The target is a bacterial universal stress protein.

Target sequence: MIVVKNEEEGVMQVKKILVPIDFSENANRVIEYGAFAAKTFGAEMEAIFVAQTFQDYSEFFEPHMPIIQFEEDLVAGAKERMTTFLKENLDASVICKGVVLSGDISETIIEYVKQHHVDLVVMGTHGYKGLEKVLFGSIAEKVVKMSPCPVLTINPYR

Starting binder sequence: DKVRRAIKGIFKFVRKLIKDFDEEEFAEFNHLLKELKKALKKDKFDILEALLKLLRFLRRVERRVRRRRRRRRR

Modelled complex:
Amino acid sequence: MIVVKNEEEGVMQVKKILVPIDFSENANRVIEYGAFAAKTFGAEMEAIFVAQTFQDYSEFFEPHMPIIQFEEDLVAGAKERMTTFLKENLDASVICKGVVLSGDISETIIEYVKQHHVDLVVMGTHGYKGLEKVLFGSIAEKVVKMSPCPVLTINPYR
Amino acid sequence: DKVRRAIKGIFKFVRKLIKDFDEEEFAEFNHLLKELKKALKKDKFDILEALLKLLRFLRRVERRVRRRRRRRRR
């Protein structure tokens, strides 16, 4: 049973599930848990990838480097990758909308939850490799702390 | 091309910071280099993702080094 933070009605329904992914080896396991939850609740499912911006790292680039082009290329590639990923990792009977946005990963996820009335987030807690666990953990930590809806976390290494 | 120029510029910052890497940072850097090398053989999406990981690492190291220098001036 999933407990949601909005308690006024006393009975909660899960109608929209959001699954943040990063296209790593672990993403297939996370999306599979999302699909299971969607079937269990009879909910819609959306997968989201947030492309980080290069603007935050402008101090590492030469002046006038066309950073915006790198961001555009990343978003375009992410859209293609999302289409392939959903086709390859979800049963044809599962309907899932793919969403690609850019910005701060945790903030973008939290804003999407608010703006699109997401009822449950299903996300991984560990990064793609042991060396990156601190980074990915801080994203999951922020989402868990700040999300207006429940967050189901998946440890993909178990 | 523009991606190659970006990589060269980033590595100028690596040269300035590498003397200050601790053991864990050196190991992480070597891993990130392996990933970038693999990405260069694949596609632009993988290259850009590998660059973002490297940039995040460099910013973390630069912030640590900057804090350490300020404390020593006291």

The site includes the target's Phe54, Tyr57, Phe60 and Phe61, a nearby surface around Phe70, and a patch formed by Phe23, Phe49, Leu74, Gly77, Ala78 and Arg81. The helical binder meets it mainly through its first and third helices. All structures and effects on binding described here are computed, and none has been tested experimentally.

## Variant 1: E62A

E62A replaces the binder's Glu62, which lies in helix 3 near the like-charged target Glu59. Here the substitution sharply lowers predicted binding, and no reliable complex emerges. Removing a repulsion would ordinarily help, so the contacts do not explain this result. The starting design is retained.

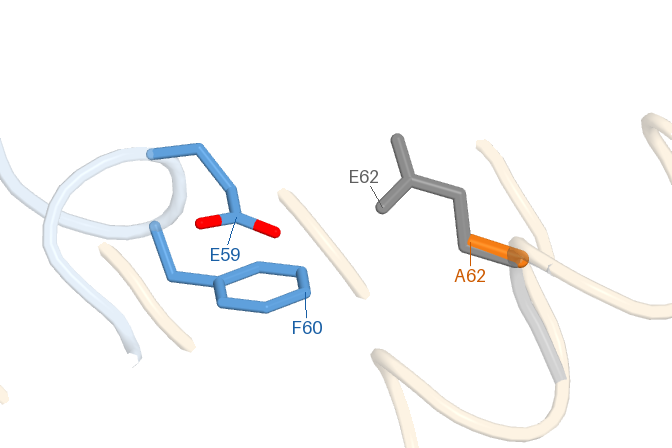
E62A is superimposed on the earlier pose near target Glu59 and Phe60, with the old side chain gray, the new one orange and target residues blue. Here and below, any dashes link polar atoms that lie close in one sampled model; the text follows the consensus of the predictions, so the two can differ.

## Variant 2: I18A

I18A shortens a helix 1 residue with no stable target contact. The variant should bind more avidly than the starting design and becomes the best design so far. Alanine makes no lasting contact either, so any benefit is probably indirect, perhaps through its preference for helices.

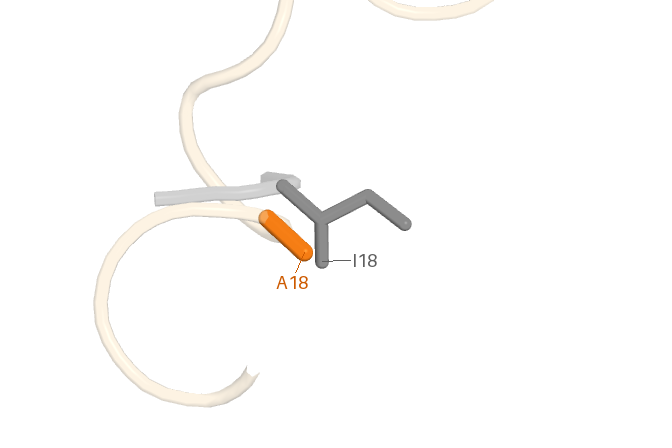
I18A is shown with no target residue close enough to draw.

## Variant 3: R59K

R59K alters a helix 3 arginine that hydrogen-bonds to the backbone of target Asp56, lies against Tyr57 and Phe60, and forms a salt bridge with Glu59. The prediction is better binding, and the substitution is carried forward. Lysine preserves all these interactions, while binder Arg56 gains contact with target Tyr57. The slimmer cation may give its neighbor room to settle.

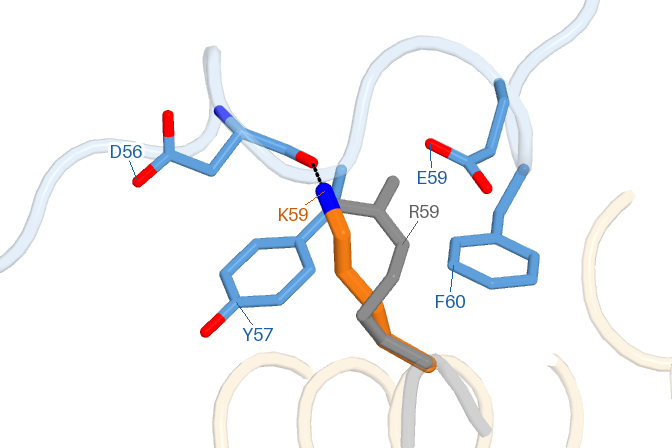
R59K appears beside target Asp56, Tyr57, Glu59 and Phe60.

## Variant 4: K53V

K53V changes a helix 3 lysine that has no persistent target contact at this stage. Predicted binding is essentially preserved, and lysine stays. Valine touches target Glu132, which also gains a salt bridge from binder Arg56, but these additions apparently count for little.

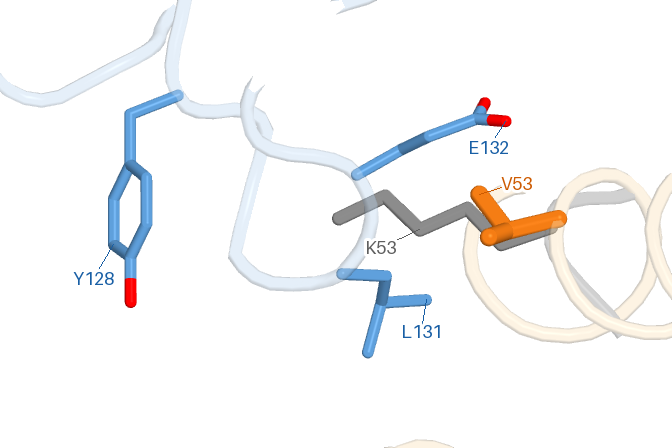
K53V is shown with target Tyr128, Leu131 and Glu132.

## Variant 5: L58N

L58N replaces the helix 3 leucine resting on target Phe60. The binder is expected to hold the target less tightly, so the substitution is dropped. Asparagine makes no sustained contact, and the binder adopts a different pose. A polar amide is probably a poor substitute for leucine's fit against the aromatic ring.

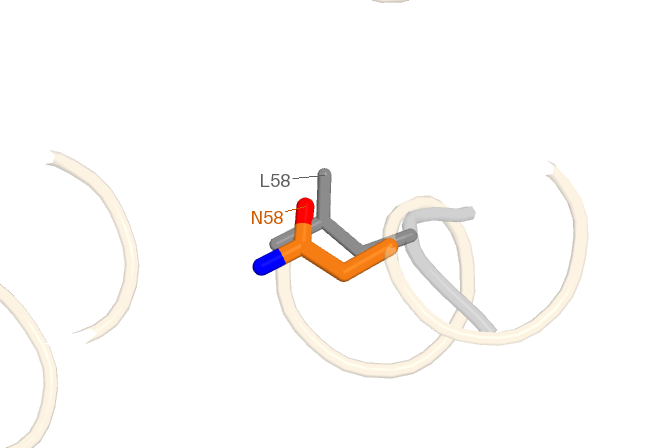
L58N is shown with the old binder superimposed on the new pose and no target residue near enough to draw.

## Variant 6: F45L+K59Q

F45L+K59Q changes both ends of helix 3's contact surface. Binder Phe45 touches target Phe23, Phe49, Leu74, Gly77, Ala78 and Arg81, while Lys59 engages target Asp56, Tyr57, Glu59 and Phe60. Here the pair greatly lowers predicted binding and is discarded. No dependable pose is found, and this variant alone cannot separate the loss of the ring from the loss of the charge.

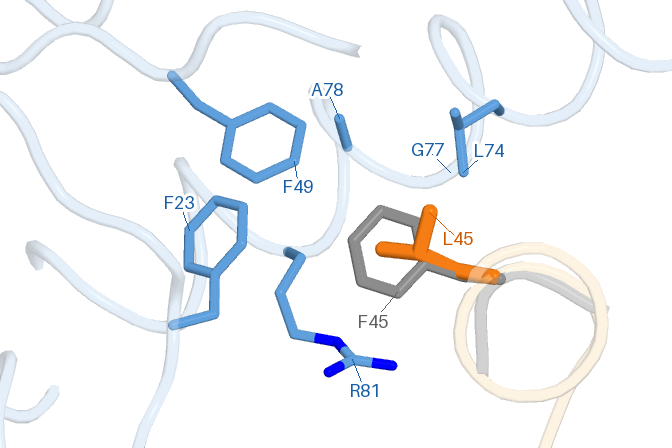
F45L is overlaid on the earlier pose among target Phe23, Phe49, Leu74, Gly77, Ala78 and Arg81.

## Variant 7: F45L

F45L alone replaces the binder ring lying between target Phe23, Phe49 and the helix bearing Leu74. This variant should bind less avidly than the best design so far and is set aside. Leucine keeps the contacts along that helix but misses both phenylalanines, and binder Glu49 loses target Leu74. Leucine probably fills the patch less completely. The double substitution fares worse still, suggesting that K59Q adds its own penalty.

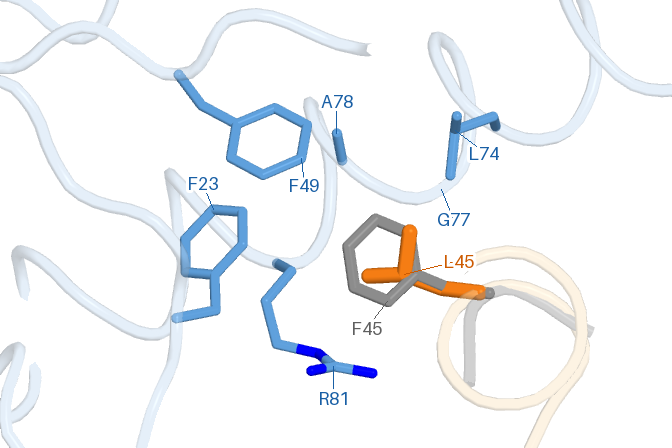
F45L is shown among target Phe23, Phe49, Leu74, Gly77, Ala78 and Arg81.

## Variant 8: F45M

F45M puts a flexible chain in place of the same ring, which spans target Phe23, Phe49 and Leu74. The prediction is much worse binding, and phenylalanine stays. Methionine reaches both target phenylalanines but loses Leu74. Reach alone therefore seems insufficient, and the flat, rigid shape of the ring probably matters.

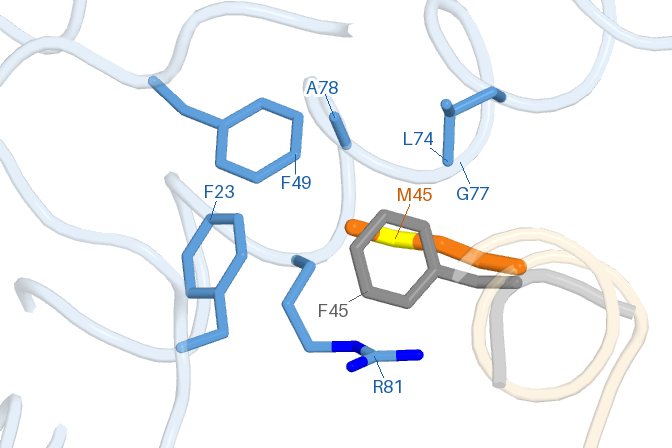
F45M is shown with target Phe23, Phe49, Leu74, Gly77, Ala78 and Arg81.

## Variant 9: K59E

K59E reverses the charge of the binder lysine that pairs with target Glu59 and the Asp56 backbone. Modeled binding is severely impaired, so lysine is retained. The variant has no convincing pose. Glutamate cannot donate the hydrogen bond and would face another negative charge, which probably accounts for the loss.

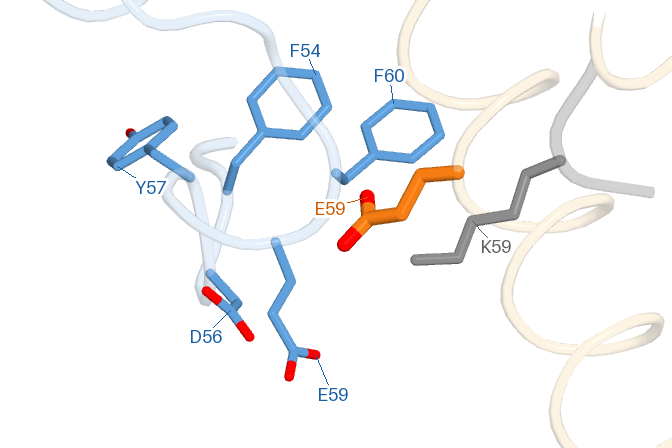
K59E appears near target Phe54, Asp56, Tyr57, Glu59 and Phe60.

## Variant 10: F45N

F45N substitutes a small polar residue for the binder ring contacting target Phe23, Phe49 and Leu74. It is predicted to leave the binder holding far less tightly and is not kept. The pose changes, and asparagine finds no stable partner. It likely lacks both the size and the nonpolar surface that this patch needs.

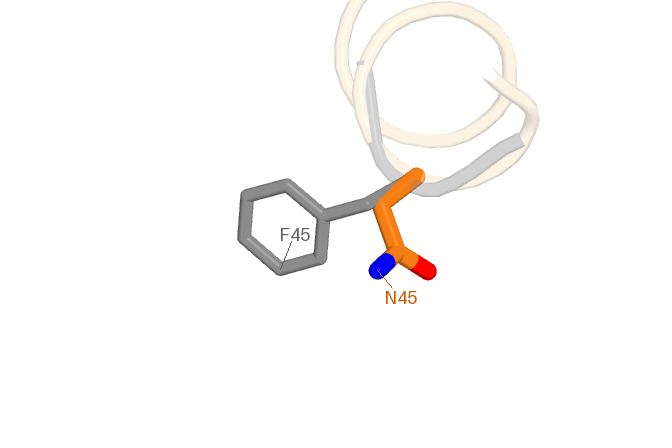
F45N is shown with the old binder laid over the new pose and no target residue within drawing range.

## Variant 11: L48V

L48V shortens the helix 3 leucine that sits against target Phe54, Phe70, Asp73 and Leu74. Here the substitution strongly lowers predicted binding and is rejected. The complex can no longer be modeled with confidence. Valine is also hydrophobic, but its shorter reach and weaker preference for helices may both count against it.

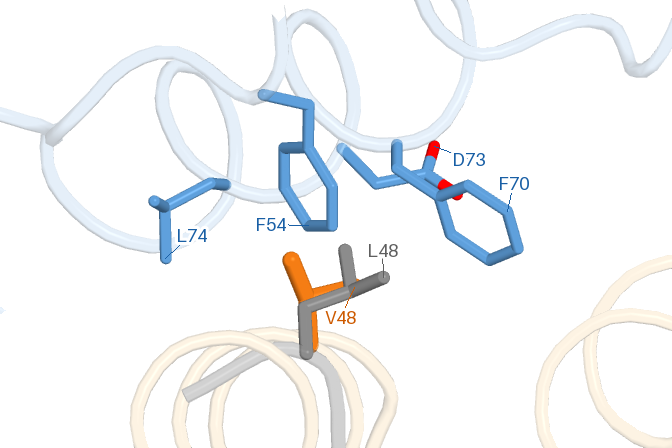
L48V is shown beside target Phe54, Phe70, Asp73 and Leu74.

## Variant 12: F45Y

F45Y adds a hydroxyl to the binder ring that meets target Phe23, Phe49 and the Leu74 helix. The variant should bind far less avidly than the best design so far and is dropped. Tyrosine keeps the helical contacts but loses both target phenylalanines. Its hydroxyl may be too bulky or polar for the patch, displacing the ring.

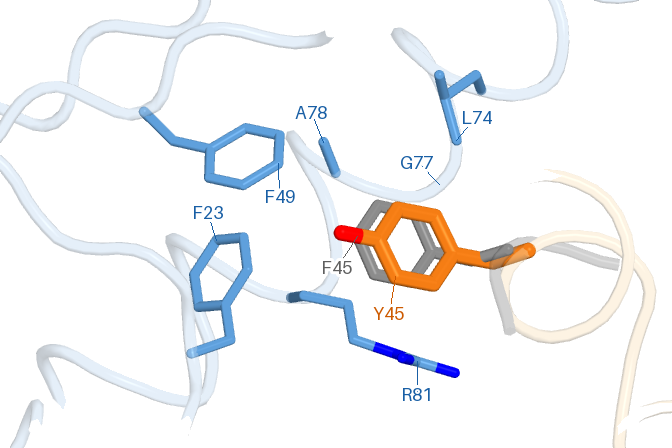
F45Y is shown among target Phe23, Phe49, Leu74, Gly77, Ala78 and Arg81.

## Variant 13: L55A

L55A trims the helix 3 leucine surrounded by target Phe54, Tyr57, Phe60 and Phe61. The prediction is much worse binding, and leucine remains. Alanine retains only Tyr57 and Phe61. Binder Leu48 also loses target Asp73 and Leu74, and binder Ala6 loses Met65. New contacts from binder His31 to target Tyr128 and binder Glu49 to target Phe49 do not compensate. A gap within the aromatic cluster probably unsettles the wider interface.

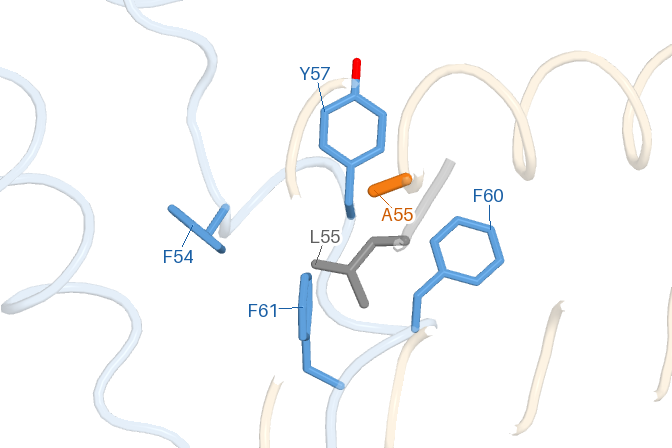
L55A appears among target Phe54, Tyr57, Phe60 and Phe61.

## Variant 14: L58W

L58W enlarges the binder leucine that contacts target Phe60. Predicted binding is heavily impaired, and the substitution is discarded. No trustworthy pose is obtained, perhaps because the indole is too large. Together with L58N, this suggests a need for a nonpolar side chain of moderate size.

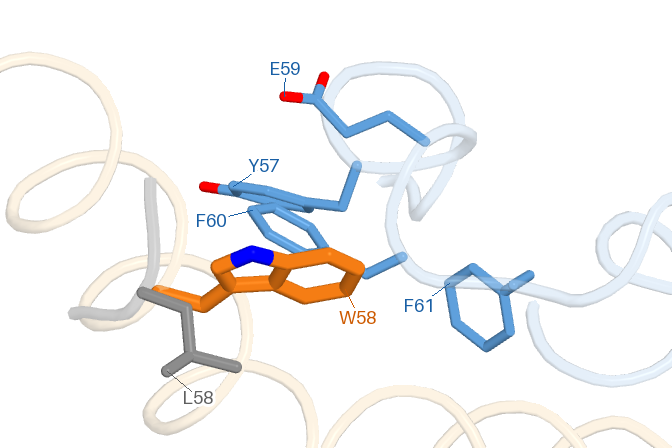
L58W is overlaid on the earlier pose near target Tyr57, Glu59, Phe60 and Phe61.

## Variant 15: V3R+L32Y

V3R+L32Y replaces binder Val3, which touches target Phe70 from helix 1, and Leu32, which lies in helix 2 without a stable target contact. The pair is expected to leave the binder holding less tightly and is not adopted. Arg3 still touches Phe70 and Tyr32 gains no partner, but binder Ile10 loses target Phe61. Helix 1 may shift, although neither substitution can be singled out.

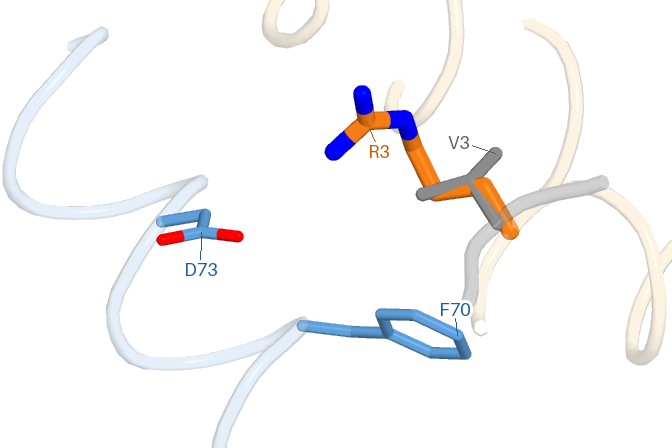
V3R is shown beside target Phe70 and Asp73.

## Variant 16: A6P

A6P changes the helix 1 alanine nestled against target Phe61, Met65 and Phe70. Here the substitution lowers predicted binding, so alanine stays. Proline keeps those contacts and binder Glu49 gains target Phe49, but binder Ile10 again loses target Phe61. Proline lacks the backbone hydrogen needed for helical bonding and probably distorts the helix.

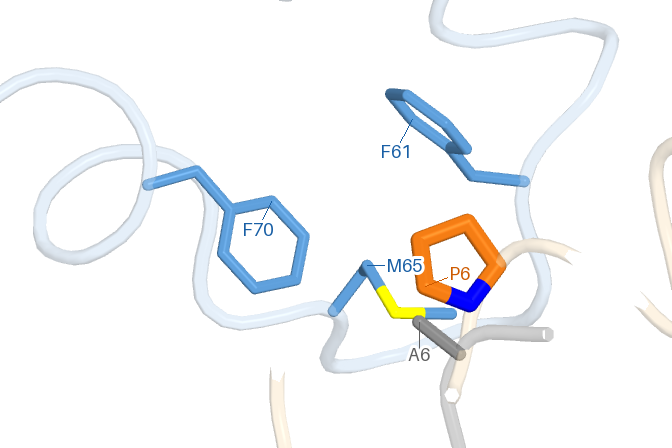
A6P is shown with target Phe61, Met65 and Phe70.

## Variant 17: R5Q+L51M

R5Q+L51M replaces binder Arg5, which contacts target Met65 from helix 1, and Leu51, which has no consistent target contact from helix 3. The variant should bind more avidly than the best design so far and takes its place. Gln5 only grazes Met65, whereas Met51 reaches target Phe54 and Phe61. This added nonpolar packing is a plausible cause, but neither substitution is tested alone.

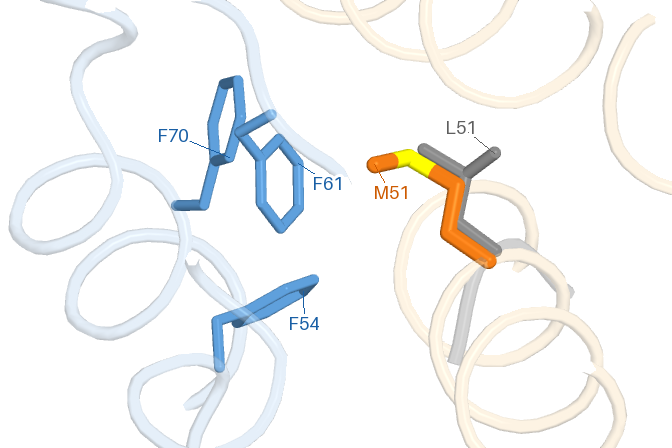
L51M appears beside target Phe54, Phe61 and Phe70.

## Variant 18: K2L+A6G

K2L+A6G alters two helix 1 residues: Lys2, against target Pro66 and Phe70, and Ala6, against target Phe61, Met65 and Phe70. The prediction is far worse binding, and neither is kept. No reliable binding arrangement remains. Glycine removes a methyl group and tends to loosen helices, but the change at position 2 may also contribute.

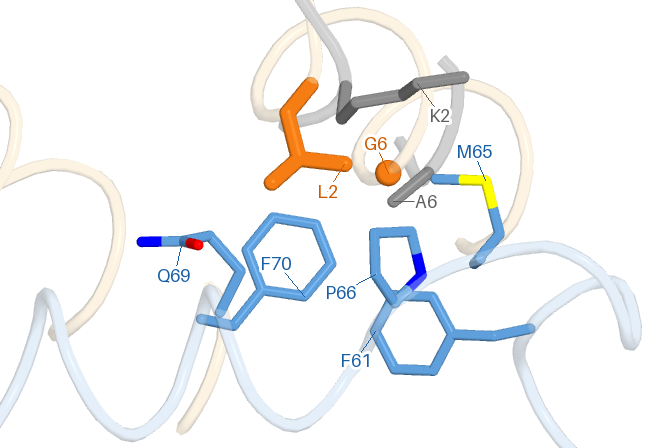
K2L+A6G is shown near target Phe61, Met65, Pro66, Gln69 and Phe70.

## Variant 19: K53R

K53R exchanges cations at binder position 53, where lysine now touches target Glu132. Computed binding is roughly preserved, and lysine is retained. Arginine makes no steady contact. As with K53V, the result suggests that this position contributes little.

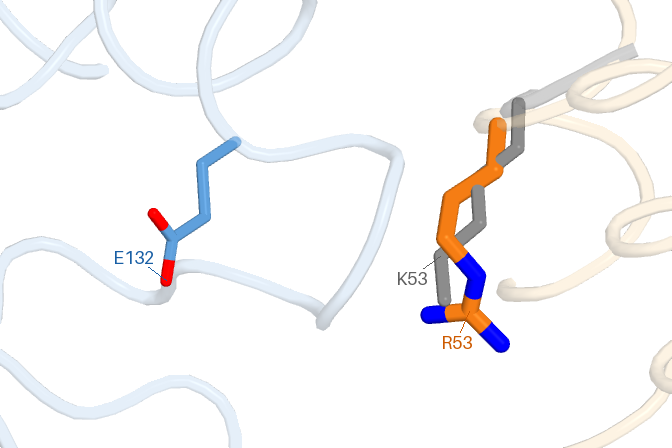
K53R is shown beside target Glu132.

## The resulting design

The best design overall carries R5Q+I18A+L51M+R59K. It has a confidently modeled interface and is predicted to bind far better than the starting design.

Final binder sequence: DKVRQAIKGIFKFVRKLAKDFDEEEFAEFNHLLKELKKALKKDKFDILEAMLKLLRFLKRVERRVRRRRRRRRR

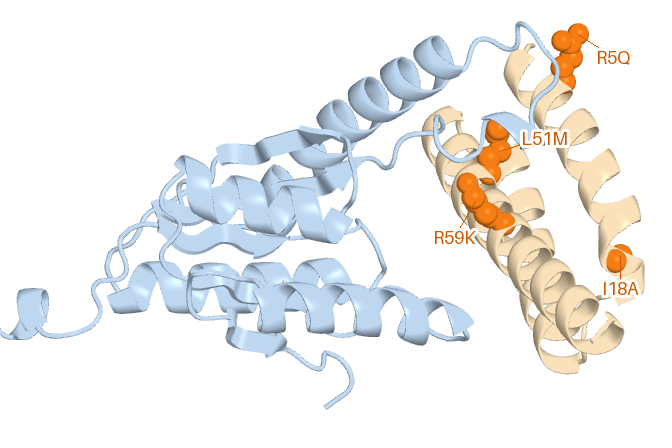
The final complex shows the target in pale blue and the binder in pale orange, with side chains that differ from the start as orange spheres.

## What the target asks of a binder

The predictions favor closely fitted nonpolar side chains along binder helix 3. Position 45 prefers phenylalanine over leucine, methionine, asparagine or tyrosine. Leucines at 48, 55 and 58 cover the target's aromatic surface, and shrinking the first two, or making the last polar or bulky, is predicted to be costly. Met51 extends this packing, although its apparent benefit cannot be separated from that of Gln5.

At binder position 59, the models favor a positive charge facing target Glu59 and the Asp56 backbone, with lysine ahead of arginine and glutamate to be avoided. Binder Glu62 is preferred to alanine despite the nearby like charge, while position 53 tolerates valine or arginine. In helix 1, the predictions favor alanine at 18, away from the target, and at 6, against target Phe61, Met65 and Phe70, where helix-breaking residues are best avoided.